Tuning a minibinder against a Corynebacterium cell division protein

The target is a cell division protein from Corynebacterium, or possibly one domain of it. The site is a largely helical surface where charged side chains lie among alanines and other nonpolar residues.

Target sequence: MEPLNPVQIERDLRETNQRIYKGVEIVSKRYAEFLKAKSEYEDAQAHALLAAEGSIKDKEAQATIATKESRDARDVADAAYRRAKDLLRAVEGEQSALQTISAGIRQAYAGAHHGTP

Starting binder, 94 residues: MEELKEKIREIVEKHLAKAEKIDSSKDNLIIFDVNTELDELVTLENAIDVLKAAYEILSEEAEKATPPKKALIKRIAASIARQLKPYIKFQKSR

This is the structural model for those sequences.
Amino acid sequence: MEPLNPVQIERDLRETNQRIYKGVEIVSKRYAEFLKAKSEYEDAQAHALLAAEGSIKDKEAQATIATKESRDARDVADAAYRRAKDLLRAVEGEQSALQTISAGIRQAYAGAHHGTP
Amino acid sequence: MEELKEKIREIVEKHLAKAEKIDSSKDNLIIFDVNTELDELVTLENAIDVLKAAYEILSEEAEKATPPKKALIKRIAASIARQLKPYIKFQKSR
């Protein structure tokens, strides 16, 4: 393994920070899309229940059948949101590892090279 | 679909080429880049199709590759599979 390069680590930290900002934007967008899809499903469910007939259980079954498409859209949006969150967490983990490596390099250089704090 | 598959392959190949020049310390960034660029192709209507196609293409690339590149490709494929799993479970419950 080659020696650690302080210039390369600093560049890697900057690249990781850029990806974190990108990840935050994606998460925010997917969450807004999920909230919209959830709201549309809740509206569809309410309308379906008001249009349904019979017992409470009959009405619920009719509404579940009638709202399949909007329920599916909500669930797909939820999965996309969770995907975005998982991707951001992975990059945040990479940033933490790089910060640990960077701190170790600074201590090694401070102990061997710099005369002032 | 065939046009999407070609775009997916271009994304995968571009980022895997970077992996040959970089040690494993940057694997998470490569995984992030592949997934975020694939995300630009994804819509609510095509998510299952795009993710399945990406998984298939990555599986093909993994069979061609030797370590350490093979391991990275498998990690990317696993990321796709994990994200695809809720969609498949949801589709079966329909």

Every structure and every effect on binding here is computed by a predictive model, not measured. Each candidate is made from the parent, the best design so far, and replaces it only if predicted to be better.

1. The binder's D39, in helix 2, forms salt bridges with target R30 and R83, while its L51, in helix 3, only grazes R83. Which way does affinity move with D39N and L51M? Downward, the model predicts, so the parent stays. There is no reliable structure to inspect. Removing a negative charge beside arginines is a plausible cost, but the mutations cannot be judged separately.

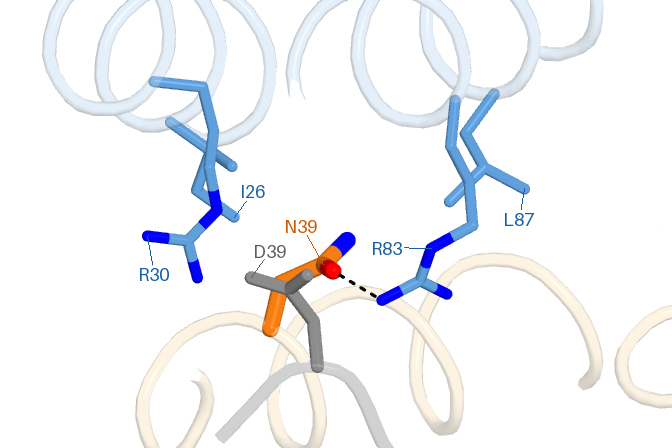
D39N near target I26, R30, R83 and L87, with the old side chain gray, the new one orange and the target's residues blue. The close-ups each come from a single predicted structure, whose polar contacts are dashed; the discussion ignores those that don't recur across predictions.

2. Binder loop residue S25 brushes target E94, and F32, in helix 2, lies against target R19, G23, L87 and V91. Are S25N and F32E good or bad for binding? Bad, by prediction, and both are dropped. The model cannot place this candidate with confidence. Putting a carboxylate against leucine and valine is probably unfavorable, though S25N may contribute.

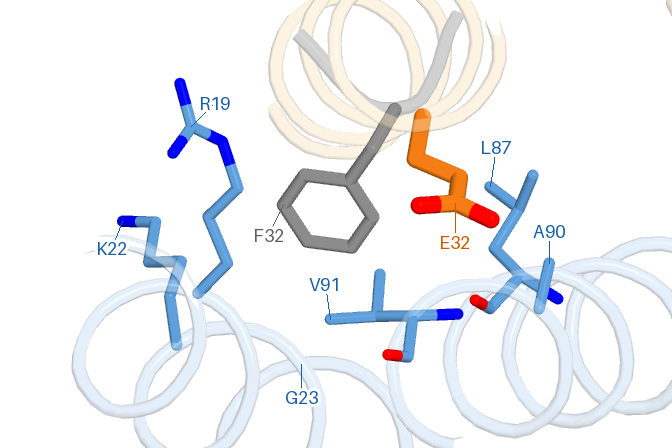
F32E among target R19, K22, G23, L87, A90 and V91.

3. I48, in the binder's helix 3, makes no lasting contact with the target. How does I48V compare with the parent? It is predicted to outperform it by a wide margin and becomes the new parent. The valine makes no steady contact either, but binder L29, P86 and K89 now reach target V91, V76 and D72 respectively, while some other contacts lapse. A smaller side chain may let the helices settle differently.

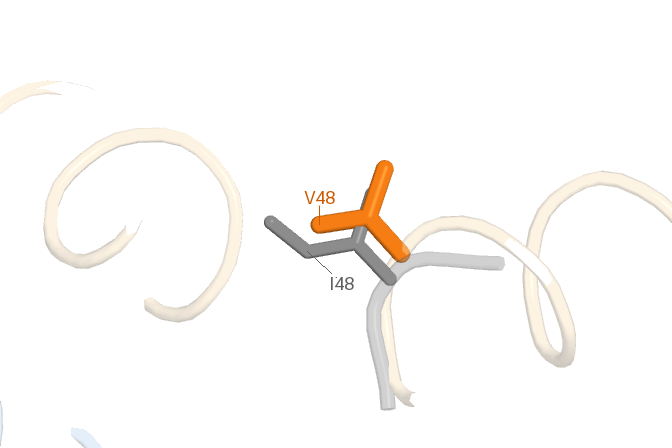
I48V, with the old binder laid onto the new pose and no target residue close enough to draw.

4. Binder N35, in helix 2, hydrogen bonds to target R83 and rests against it and L87. Does N35W make a weaker binder? Not weaker, just about equivalent in the model, so it is not kept. The tryptophan covers target I26, A84 and L87 but leaves R83. The added nonpolar contact may simply offset the lost hydrogen bond.

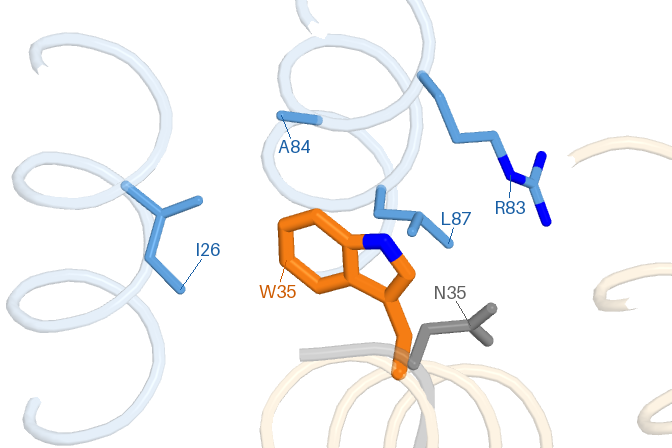
N35W beside target I26, R83, A84 and L87.

5. In this parent, binder D39 pairs with target R83. Imagine a version that differs only by D39Q: how would its affinity compare? Predicted affinity is lower, and the aspartate stays. Glutamine touches target I26 and hydrogen bonds to R30, while binder N28, L29 and F32 lose some packing. Neutral hydrogen bonds seem a poor substitute for the charge pair.

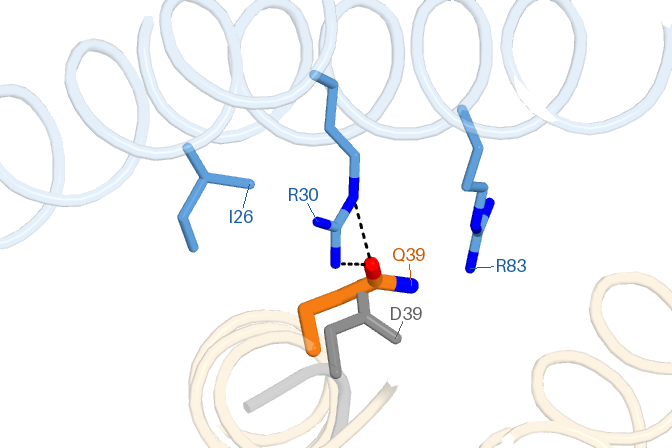
D39Q with target I26, R30 and R83.

6. In the binder's helix 4, Q83 leans on the target's R83, and F90 lies across target E69, D72, A73 and V76. Are Q83E and F90Y a gain, a loss or a wash? A predicted gain, and both are carried forward. Binder E83 adds a salt bridge to target R83, while the tyrosine keeps the same neighbors as the phenylalanine. The new charge pair is an appealing explanation, but neither mutation is tested alone.

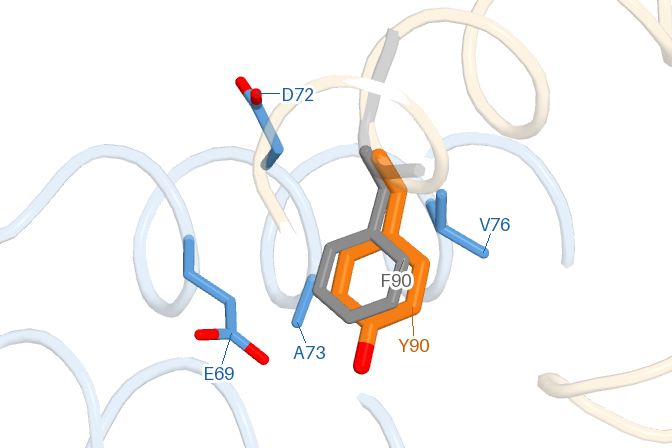
F90Y against target E69, D72, A73 and V76.

7. Binder N35 still hydrogen bonds to target R83 and touches L87. Where does N35D move the affinity? Essentially nowhere, according to the model, and the parent stands. Aspartate turns the hydrogen bond into a salt bridge and stays against L87. With binder E83 already paired to that arginine, another acid may have little to add.

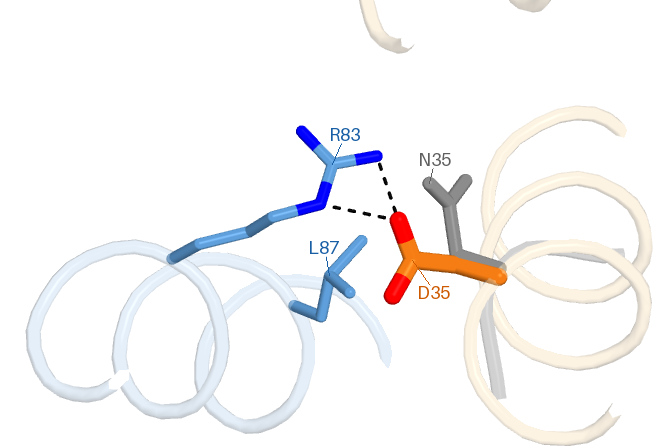
N35D next to target R83 and L87.

8. L16, in the binder's helix 1, has no regular partner on the target. Is L16F good or bad for binding? Neither, the prediction says, so leucine remains. Phenylalanine does not engage the target either. Contacts shift elsewhere, with target R83 regaining its salt bridge to binder D39 and losing a hydrogen bond to binder S79, and these changes may cancel.

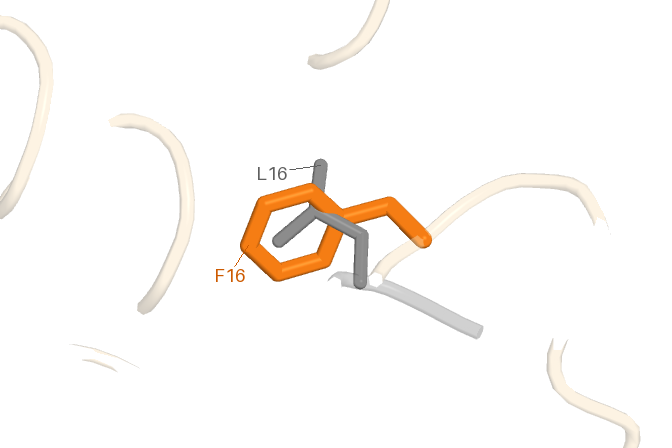
L16F, with no target residue near enough to be shown.

9. Binder N35 retains its contacts with target R83 and L87. How does N35W fare against the parent that now carries E83 and Y90? It is predicted to outperform it, and the mutation is kept. This time the tryptophan lies against R83 as well as L87. Binder D39 regains its salt bridge to target R83, and binder L44 meets target V76. The broad ring probably suits the arginine's flat face, and its earlier neutral result suggests that the benefit depends on the helix 4 mutations.

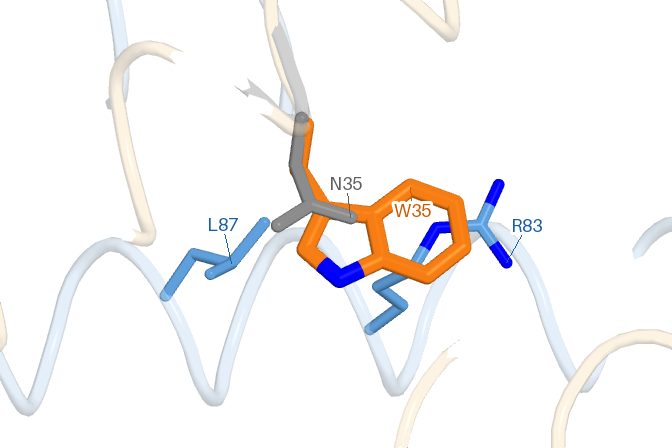
N35W alongside target R83 and L87.

10. Binder K18, in helix 1, sits near the like-charged target R19. Does K18L make a weaker binder? Yes, a far weaker one in the model, and it is discarded. Leucine finds no steady contact. Elsewhere, binder W35 moves from target R83 toward I26 and R30, and binder D39 loses its salt bridge. Relieving repulsion ought to help, so the local contacts do not explain this; the rearrangement might.

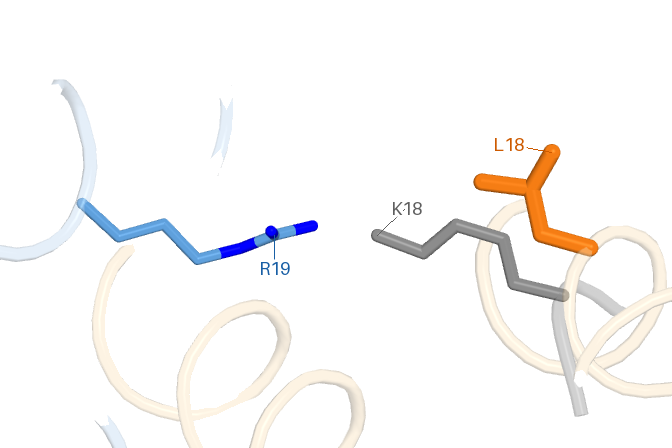
K18L near target R19.

11. Binder N28, in helix 2, touches target A90. If only N28Q changes, how would affinity compare? Computed affinity is roughly unchanged, so the parent stays. The longer glutamine reaches target E94 as well as A90, but that extra touch appears to be worth little.

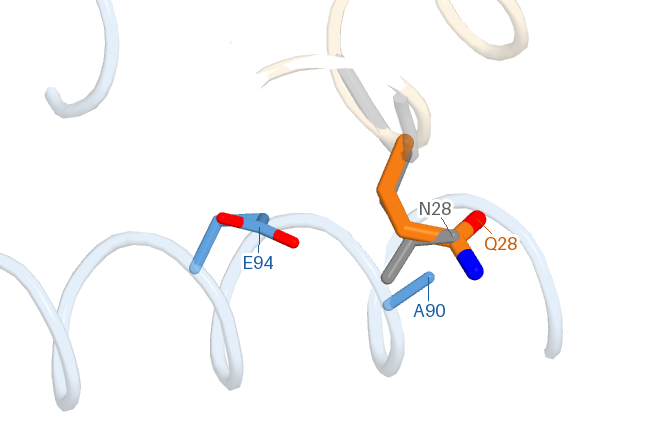
N28Q with target A90 and E94.

12. Binder L29, in helix 2, nestles against target R19, V91 and E94, and binder E83 pairs with target R83. Gain, loss or wash for L29V with E83D? A large predicted loss, and neither is kept. Valine no longer reaches V91. Aspartate keeps the salt bridge, but binder W35 and D39 both let go of target R83. Shortening either side chain could be responsible.

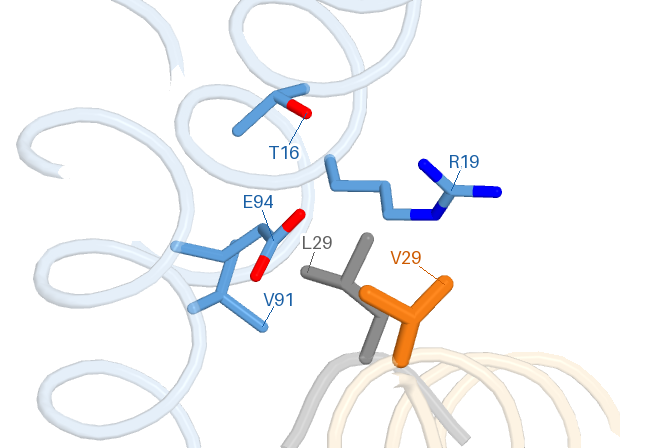
L29V among target T16, R19, V91 and E94.

13. At the end of the binder's helix 4, S93 touches target K68 and E69 and hydrogen bonds to D72. Which way does S93L send the affinity? Sharply downward in the prediction, so serine stays. Leucine contacts K68 and D72, but its side chain cannot hydrogen bond, and binder W35 and D39 again leave target R83. A bulky, greasy group probably fits this charged patch poorly.

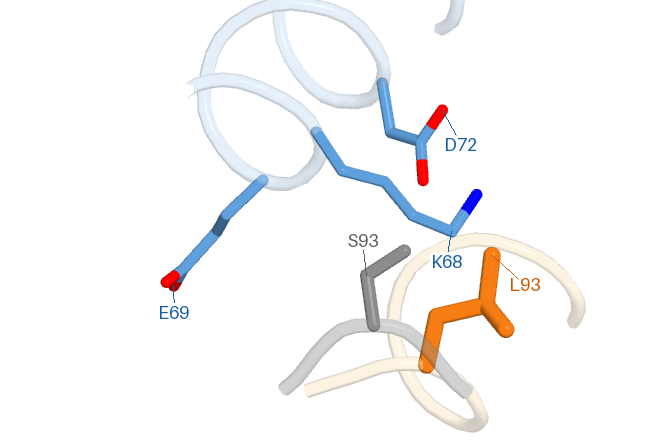
S93L beside target K68, E69 and D72.

14. Binder D39 pairs with target R83, and binder loop residue L44 rests on target V76. Are D39N and L44H good or bad for binding? The model says bad, and both are dropped. Asparagine turns to target I26 and R30, much as glutamine did, while histidine only skims target E33. Losing the salt bridge, the nonpolar contact or both could explain the result.

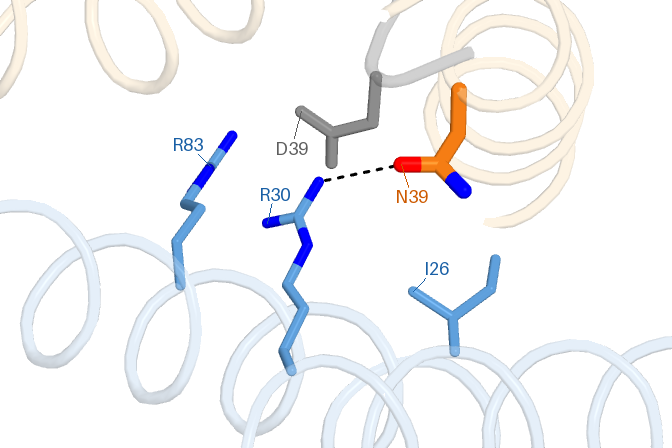
D39N with target I26, R30 and R83.

15. Binder loop residue K26 forms a salt bridge with target D12, and binder Y90 covers target D72, A73 and V76. How does a candidate with K26E and Y90F measure up? It is predicted to match the parent, which stays. Glutamate puts a like charge near D12, while phenylalanine keeps the ring's contacts and adds target E69. Unless the effects cancel, neither that salt bridge nor the tyrosine hydroxyl seems essential.

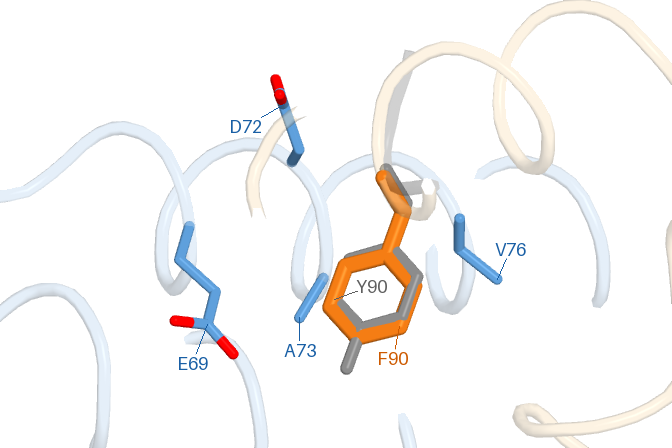
Y90F against target E69, D72, A73 and V76.

16. Binder L44 still sits against target V76. Does L44F weaken binding? Yes, it is predicted to, and leucine is retained. Phenylalanine touches both A73 and V76 on the target, but binder P86 loses V76, and binder W35 and D39 lose target R83. The larger ring may win its extra contact by nudging the binder out of position.

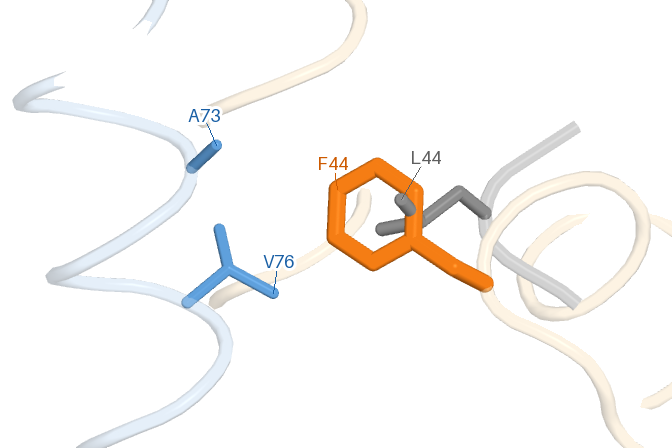
L44F next to target A73 and V76.

17. Binder K18 lies near target R19, and binder E83 pairs with target R83. Picture the parent with K18E and E83D: how would affinity compare? Modelled affinity is lower, so the parent stands. E18 forms no steady contact with R19. D83 keeps its salt bridge, yet binder W35 and D39 leave target R83. Aspartate may be too short to preserve that arrangement, although replacing K18 could also account for it.

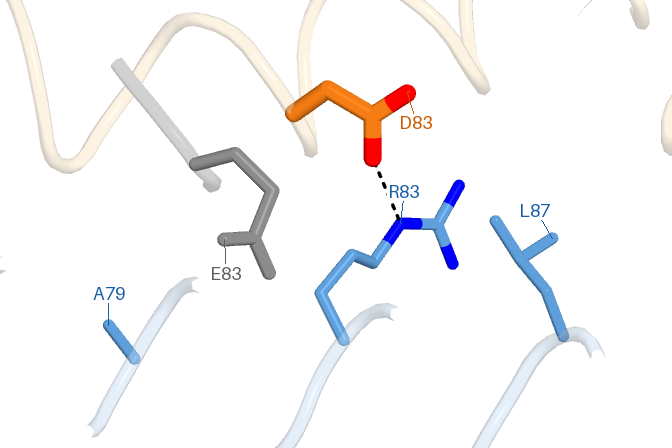
E83D near target A79, R83 and L87.

The best design is candidate 9, which carries I48V, Q83E, F90Y and N35W. It is predicted to bind far better than the starting design, and its interface is modelled with confidence.

Final sequence: MEELKEKIREIVEKHLAKAEKIDSSKDNLIIFDVWTELDELVTLENAVDVLKAAYEILSEEAEKATPPKKALIKRIAASIARELKPYIKYQKSR

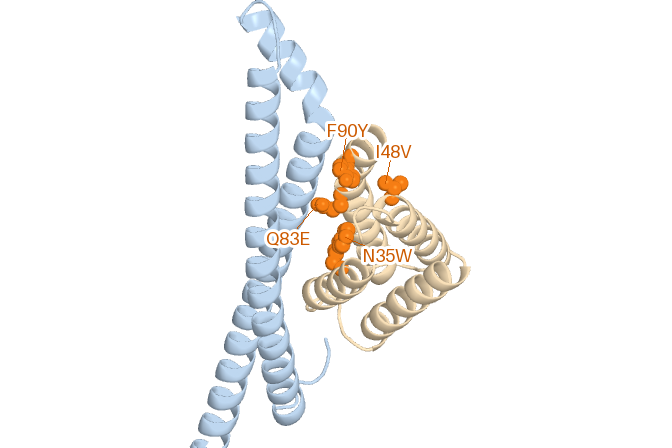
The whole final complex, with the target pale blue, the binder pale orange and the side chains that differ from the start as orange spheres.

What does this target want from a binder? The predictions favor surrounding target R83 with acids and an aromatic ring, supplied here by binder D39, E83 and W35. Every candidate with a neutral amide at binder position 39 does worse. In every losing candidate made from the best design, D39 also loses its salt bridge and W35 slips from target R83 toward I26, although that shift could be a symptom as much as a cause.

On either side, the favored designs rely on nonpolar packing. Binder L29 and F32 cover the patch around target R19, L87 and V91, while binder L44, P86, Y87 and an aromatic ring at position 90 gather around target V76. Polar contacts complete the interface: binder D33 and E40 pair with target R19 and K22, and binder K89 and the small S93 engage target D72. Of those polar positions, only 93 is tested.

The predictions also favor valine at binder position 48 and lysine at 18, for reasons their own contacts do not reveal. They argue against extra bulk at 44 and leucine at 93 and, less certainly because the mutations come in pairs, against an acid at 32 or shorter side chains at 29 and 83.